# Shaping an antibody interface against the toxin RelE

A phenylalanine sits on a helix of RelE, an addiction module toxin from Enterococcus, with hydrophobic side chains to one side and aspartates to the other. This mixed surface is the site for an antibody Fv whose modelled contacts all come from its heavy chain.

Target sequence: MGNSLYSLSIAAQVERDLKEITFYLTELGMYQTNVDQLVNNIFDGLDQLQTHPLSGSPLANKTIIPTEIRYLIIDEYLIFYEVVERAVNVYRILSSKQDFINILKLN

Starting antibody: VH: QVQLVQSGAEVKKPGASVKVSCKASGYSILTYNMHWVRQAPGQGLEWMGYINPFFGTTKYNEKFKGKATMTSDTSASTAYMELSSLRSDDTAVYYCARQRYTKNYLDYWGQGTTVTVSS VL: DIVMTQSPSTLSASVGDRVTITCKASQSVSNKLAWYQQKPGKAPKLLISDASTLRSGVPSRFSGSGSGTEFTLTISSLQPDDFATYFCQQSDSDPWTFGQGTKLEIK

Modelled complex:
Amino acid sequence: MGNSLYSLSIAAQVERDLKEITFYLTELGMYQTNVDQLVNNIFDGLDQLQTHPLSGSPLANKTIIPTEIRYLIIDEYLIFYEVVERAVNVYRILSSKQDFINILKLN
Amino acid sequence: QVQLVQSGAEVKKPGASVKVSCKASGYSILTYNMHWVRQAPGQGLEWMGYINPFFGTTKYNEKFKGKATMTSDTSASTAYMELSSLRSDDTAVYYCARQRYTKNYLDYWGQGTTVTVSS
Amino acid sequence: DIVMTQSPSTLSASVGDRVTITCKASQSVSNKLAWYQQKPGKAPKLLISDASTLRSGVPSRFSGSGSGTEFTLTISSLQPDDFATYFCQQSDSDPWTFGQGTKLEIK
């Protein structure tokens, strides 16, 4: 089997998460070019997961509840995902400053 | 694997409109620009423009402003291009192709959609 | 618009030959040049990005060089699968433009 690309499945909530992030940063006065660069960095992270799906960290190290969720750090944001066979399932993108354990219901 | 699957061939009369679809699988269309490129019979490749599905913004080659309208539906993983007021010189194969936002190339292409405009 | 001029327009060659296709831009495009291969009835396939970066899965007999206004695609030893039409494409400025194509035919 040659070098293979994992499929990428992004939950609808991820698009809402990203729009909330970009809206919030714009409200704080961030320049549009910096917002655009952040979005690009996040999308580069998603591409990285298609070739290196295990490059993120296991979330299980941060929870009491067993989980197969992993996270990839991009600037102040975390991409929460799971690898299932040849697919990367992206569930959420949240700020590292949010209570993401509670939001993901892993408490 | 990454695939871009376009809608089937269309035969139209002058003055009609056509809407070509490009469905993505193996990745999310949210994360890439979708470009449209045409190839008239026996001719080279001509860049028409792109849509950014996350921001919903578009960039058109000036030649196709008013002719082409590019849209996307991220929930359906599909990009669209509508051609209006068709003329016979709009007869071509129309390709969708994706671009990583910060990169300068088109890494995967759809199979093409033949649009034939004849009276 | 930046005009991309390829030479030659048609090239006849034999299996095993080394062939060179050139692409000239009407103004500098830095290294923002890609090469595509297209077989009859098929979509173009990306071979080279950023003037010289070989894409994954493309045979190492393909190479690209150049910057600014002059670019070269080289196939070091032609194989039967290489007979196709080749296009260069600049992405330095809008509109993106393609060369007129070089048809590589079997001699």

Every structure and binding effect here is computed by a predictive model, and none is measured. Each mutant is compared with the template, meaning the best design so far. Residues are numbered sequentially along each chain, not by an antibody scheme.

## Around the target's Phe43

What happens when heavy-chain Arg100, in CDR-H3, changes to Ser?

Result: The mutant is predicted to bind worse. Arg100 forms salt bridges with target Asp44 and Asp47, lies against Phe43 and hydrogen-bonds to its backbone. The mutant cannot be placed reliably, but serine has neither the reach nor the charge to do the same work.

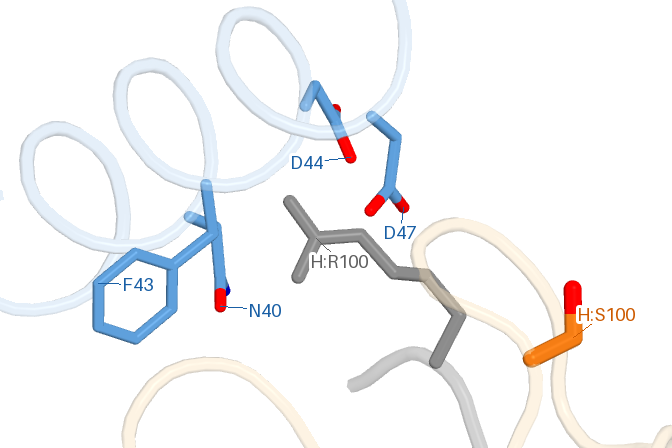
Heavy-chain Arg100 (gray) to Ser (orange), overlaid on the template's pose, with target Asn40, Phe43, Asp44 and Asp47 in blue. Each close-up shows one of several predicted models, with close polar atoms joined by dashes; the text goes by what most predictions agree on, which may be fewer bonds.

How does heavy-chain Thr31 to Phe fare in CDR-H1?

Result: It comes out behind in the prediction. Thr31 rests against target Phe43. Aromatic rings can pair well when there is room, but this mutant has no dependable pose, so the larger side chain may be crowded.

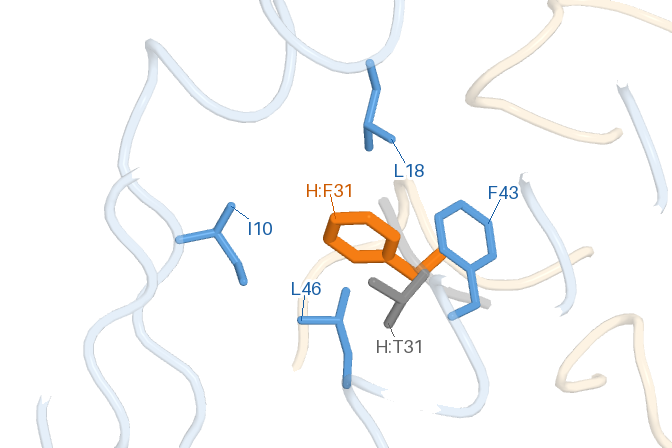
Heavy-chain Thr31 to Phe, with target Ile10, Leu18, Phe43 and Leu46.

What does heavy-chain Tyr101 to Glu do in CDR-H3?

Result: This mutant is predicted to bind far better and becomes the template. Tyr101 touched target Asn40 and Phe43, whereas Glu101 touches only Asn40. Heavy-chain Arg100 trades its bonds to target Asp47 and the Phe43 backbone for a hydrogen bond to Asn40. Heavy-chain Thr102 now meets target Asp44, and the backbone of heavy-chain Phe54 hydrogen-bonds to target Lys19. The glutamate forms no salt bridge, so the benefit may come from removing a ring and letting the loops settle.

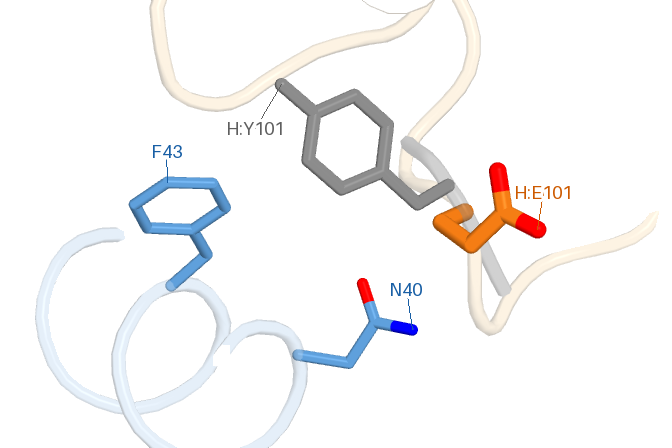
Heavy-chain Tyr101 to Glu, beside target Asn40 and Phe43.

And if heavy-chain Glu101 then changes to Phe?

Result: The prediction puts it far behind. Glu101 sat against target Asn40, while the mutant finds no convincing placement. With tyrosine and phenylalanine both trailing glutamate, this polar spot seems poorly suited to an aromatic ring.

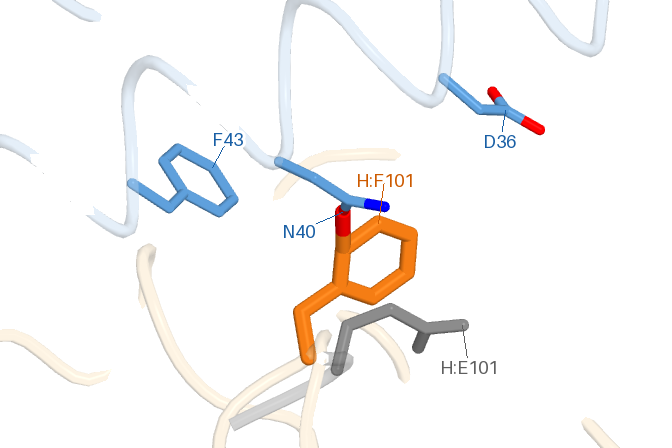
Heavy-chain Glu101 to Phe, near target Asp36, Asn40 and Phe43.

## The CDR-H1 and CDR-H2 contacts

What follows from heavy-chain Ser28 to Phe in CDR-H1?

Result: Predicted binding is far worse. Either side chain touches Ile10 on a target strand, but hydrogen bonds disappear between heavy-chain Phe54 and target Lys19, and between heavy-chain framework Thr74 and target Glu15. The added bulk may nudge the antibody away from those partners.

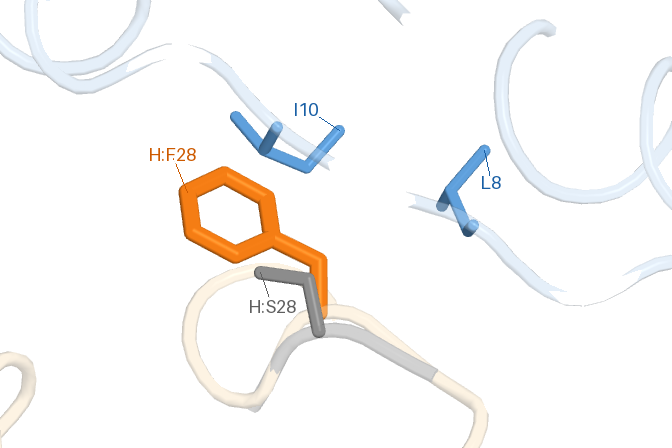
Heavy-chain Ser28 to Phe, with target Leu8 and Ile10.

How does CDR-H2 respond to heavy-chain Phe54 to Met?

Result: The mutant comes out far behind in the prediction. Phe54 spans a largely hydrophobic patch formed by target Leu18, Lys19, Thr22, Val39 and Phe43. Methionine reaches only Leu18 and Lys19, and CDR-H3 contacts also rearrange. A slender, flexible chain apparently cannot cover the same surface as a broad ring.

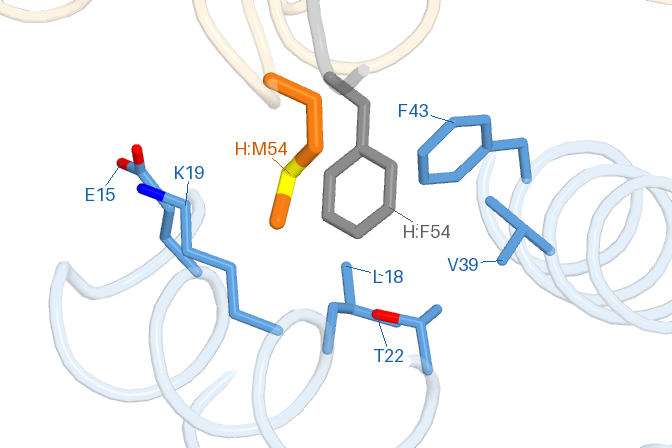
Heavy-chain Phe54 to Met, among target Leu18, Lys19, Thr22, Val39 and Phe43.

What about heavy-chain Tyr32 to Arg in CDR-H1?

Result: It is predicted to bind far worse. Tyr32 lies against target Asp47 and hydrogen-bonds to it. Arginine makes a salt bridge there instead, but heavy-chain Arg100 loses its contacts with target Asn40, Phe43 and Asp44. Neighboring positive charges may be competing for one acidic patch, so the new bridge costs more than it returns.

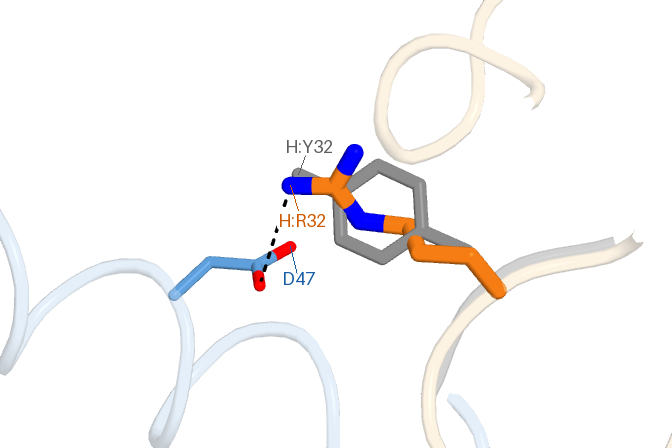
Heavy-chain Tyr32 to Arg, beside target Asp47.

## Along the target's helices

Where does heavy-chain Arg100 to Gln leave the design?

Result: It falls far behind in the prediction. In this template, Arg100 hydrogen-bonds to target Asn40, leans on Phe43 and pairs with Asp44. Glutamine can still donate hydrogen bonds, yet its mutant has no reliable pose. As with serine, the missing length and positive charge are plausible causes.

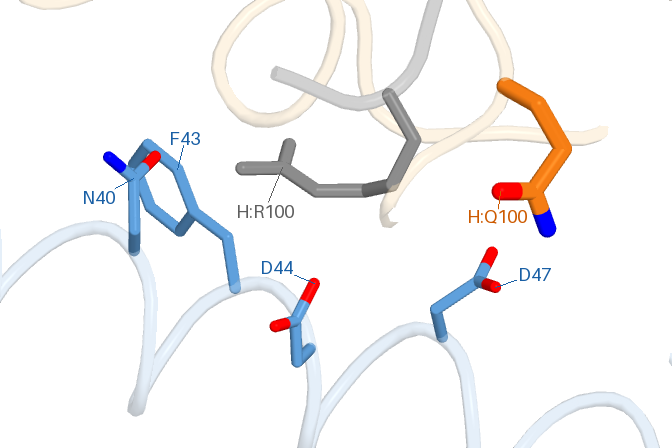
Heavy-chain Arg100 to Gln, overlaid on the template's pose, with target Asn40, Phe43, Asp44 and Asp47.

What is the effect of heavy-chain Leu30 to Val in CDR-H1?

Result: The mutant is predicted to bind far worse. Leu30 rests against target Glu15. Valine is shorter and branches closer to the backbone, so it may fall short or disturb the loop, though its placement is too uncertain to tell.

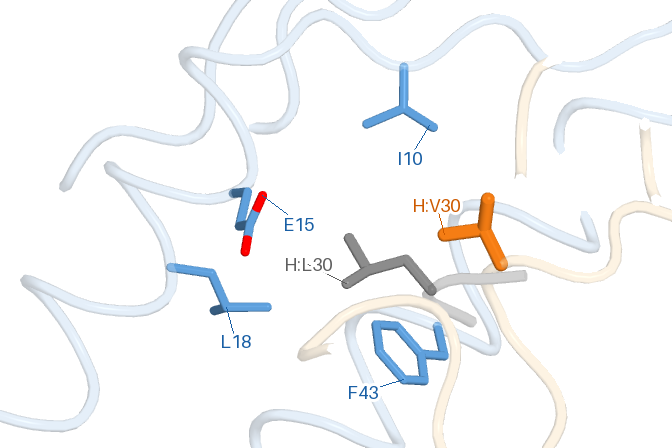
Heavy-chain Leu30 to Val, with target Ile10, Glu15, Leu18 and Phe43.

How does heavy-chain Thr102 to Val play out in CDR-H3?

Result: This one comes out far behind in the prediction. Thr102 touches target Asn40 and Asp44 and hydrogen-bonds to the latter. Valine, similar in shape but with a methyl for the hydroxyl, keeps only Asn40. The bond from heavy-chain Phe54 to target Lys19 also goes. A polar group probably suits this acidic neighborhood better.

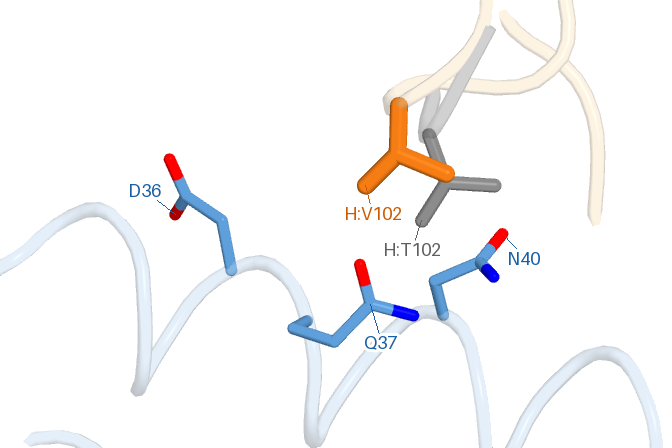
Heavy-chain Thr102 to Val, with the template overlaid on the mutant's pose, near target Asp36, Gln37 and Asn40.

## The tip of CDR-H2

What happens with heavy-chain Phe54 to Ile?

Result: Far worse binding is predicted. The ring had reached from target Leu18 across to Val39 and Phe43, and with isoleucine no trustworthy arrangement emerges. Hydrophobicity alone appears insufficient here.

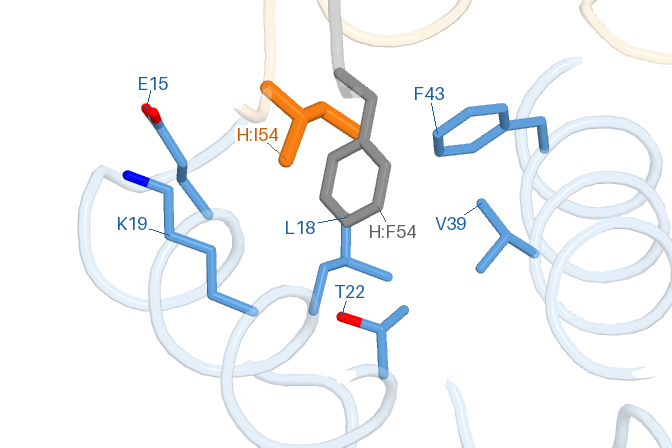
Heavy-chain Phe54 to Ile, among target Leu18, Lys19, Thr22, Val39 and Phe43.

And with heavy-chain Phe54 to Leu?

Result: It comes out behind in the prediction, though by less than methionine or isoleucine. Leucine retains only target Leu18 and Lys19, and the antibody shifts. Heavy-chain Phe55 moves from target Val39 to Thr22, while heavy-chain Glu101 leaves target Asn40 and approaches the like-charged Asp36. These substitutions together suggest that the flat ring at heavy-chain position 54 helps hold the antibody in place.

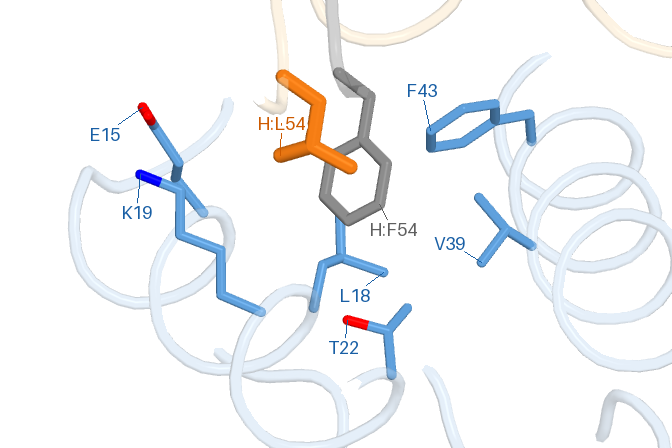
Heavy-chain Phe54 to Leu, among target Leu18, Lys19, Thr22, Val39 and Phe43.

What does the neighboring substitution, heavy-chain Phe55 to Tyr, do?

Result: The mutant is predicted to bind better and becomes the template, keeping Glu101. Phe55 lay against target Asp36 and Val39, whereas tyrosine hydrogen-bonds to Asp36. Giving that carboxylate a hydroxyl partner probably outweighs the lost packing, including that between heavy-chain Thr102 and target Asp44.

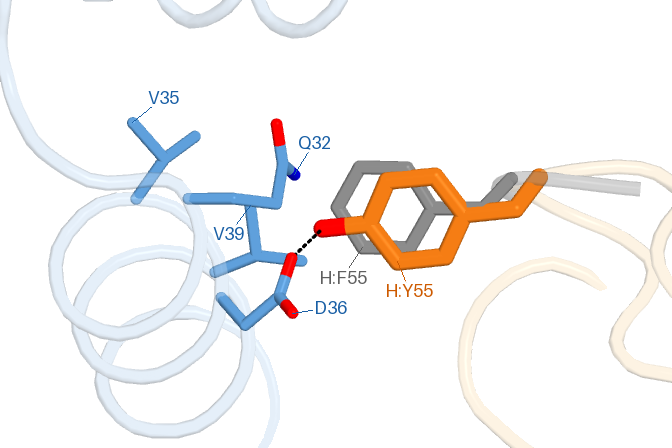
Heavy-chain Phe55 to Tyr, with target Gln32, Val35, Asp36 and Val39.

## CDR-H1 between strand and helix

How does heavy-chain Ser28 to Met compare with this template?

Result: The prediction places it far behind. Methionine touches target Ile10 just as serine does, and the contacts offer no explanation. Taken with the phenylalanine mutant, the outcome suggests a preference for a small side chain.

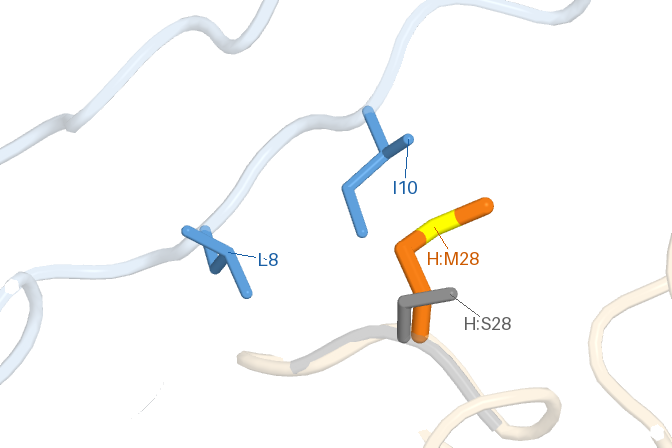
Heavy-chain Ser28 to Met, with target Leu8 and Ile10.

What does heavy-chain Tyr32 to Arg do now that Tyr55 is present?

Result: Again it is predicted to bind far worse. A salt bridge replaces tyrosine's hydrogen bond and packing at target Asp47. This time heavy-chain Arg100 loses target Phe43, and heavy-chain Thr102 loses its hydrogen bond to target Asp44. In both templates, the extra arginine seems to unsettle CDR-H3.

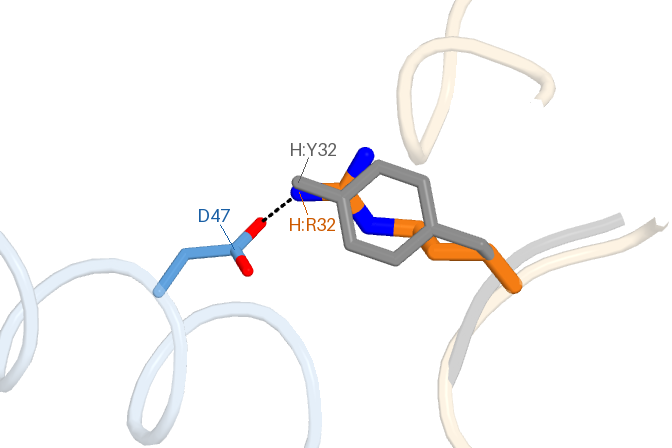
Heavy-chain Tyr32 to Arg, shown with target Asp47.

What comes of heavy-chain Gly26 to Ile?

Result: It comes out ahead in the prediction and joins Tyr55 and Glu101 in the template. Glycine's backbone hydrogen-bonds to target Gln50 and to the backbone of target Leu8. Isoleucine preserves those bonds and adds packing against target Leu5 and Ser7. That extra surface probably explains the gain, even though heavy-chain Thr102 loses its hydrogen bond to target Asp44.

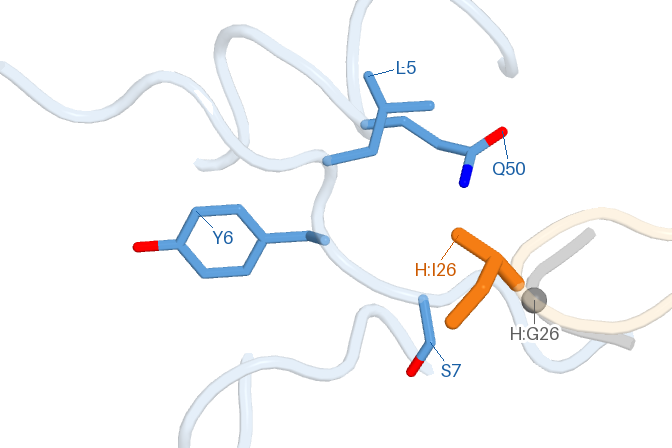
Heavy-chain Gly26 to Ile, near target Leu5, Tyr6, Ser7 and Gln50.

How does heavy-chain Thr31 to Asn fare?

Result: The mutant is predicted to bind far worse. Asparagine still touches target Phe43, which heavy-chain Leu30 now also meets, while heavy-chain Glu101 loses target Asn40. These modest changes do not clearly explain so large a drop. Since phenylalanine also trails here, threonine's compact, branched shape may be what fits.

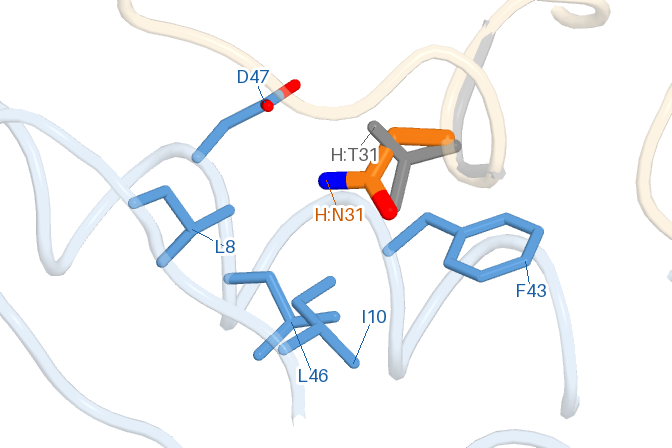
Heavy-chain Thr31 to Asn, with target Leu8, Ile10, Phe43, Leu46 and Asp47.

## The whole interface

The highest-ranked design combines heavy-chain Gly26 to Ile, Phe55 to Tyr and Tyr101 to Glu. It is predicted to bind far better than the starting antibody, and its interface is modelled with confidence.

Final antibody: VH: QVQLVQSGAEVKKPGASVKVSCKASIYSILTYNMHWVRQAPGQGLEWMGYINPFYGTTKYNEKFKGKATMTSDTSASTAYMELSSLRSDDTAVYYCARQRETKNYLDYWGQGTTVTVSS VL: DIVMTQSPSTLSASVGDRVTITCKASQSVSNKLAWYQQKPGKAPKLLISDASTLRSGVPSRFSGSGSGTEFTLTISSLQPDDFATYFCQQSDSDPWTFGQGTKLEIK

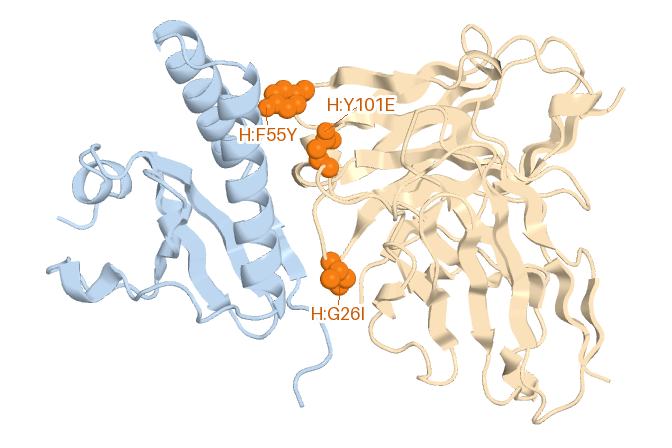
The final complex, with the target pale blue, the antibody pale orange and the substituted heavy-chain Ile26, Tyr55 and Glu101 as orange spheres.

The predictions favor a binder that approaches target Phe43 with two kinds of chemistry. Heavy-chain Phe54 lays an aromatic ring across the hydrophobic patch, while heavy-chain Arg100 extends a long, positive side chain to target Asp44 and Asp47. Around them, hydroxyl groups suit the acidic surface: heavy-chain Tyr32 bonds to target Asp47, and heavy-chain Tyr55 to target Asp36. The polar heavy-chain Glu101 and Thr102 are preferred beside target Asn40. In CDR-H1, the predictions favor hydrophobic Ile26 with its backbone bonds intact, small Ser28, the reach of Leu30 and compact Thr31.

On the heavy chain, they disfavor bulk at position 28, valine at 30 or 102, phenylalanine or asparagine at 31, arginine at 32, nonaromatic replacements at 54, shorter neutral residues at 100 and an aromatic ring at 101. They also favor judging each new contact by what happens around it, since even a well-matched salt bridge can come with larger losses in a neighboring loop.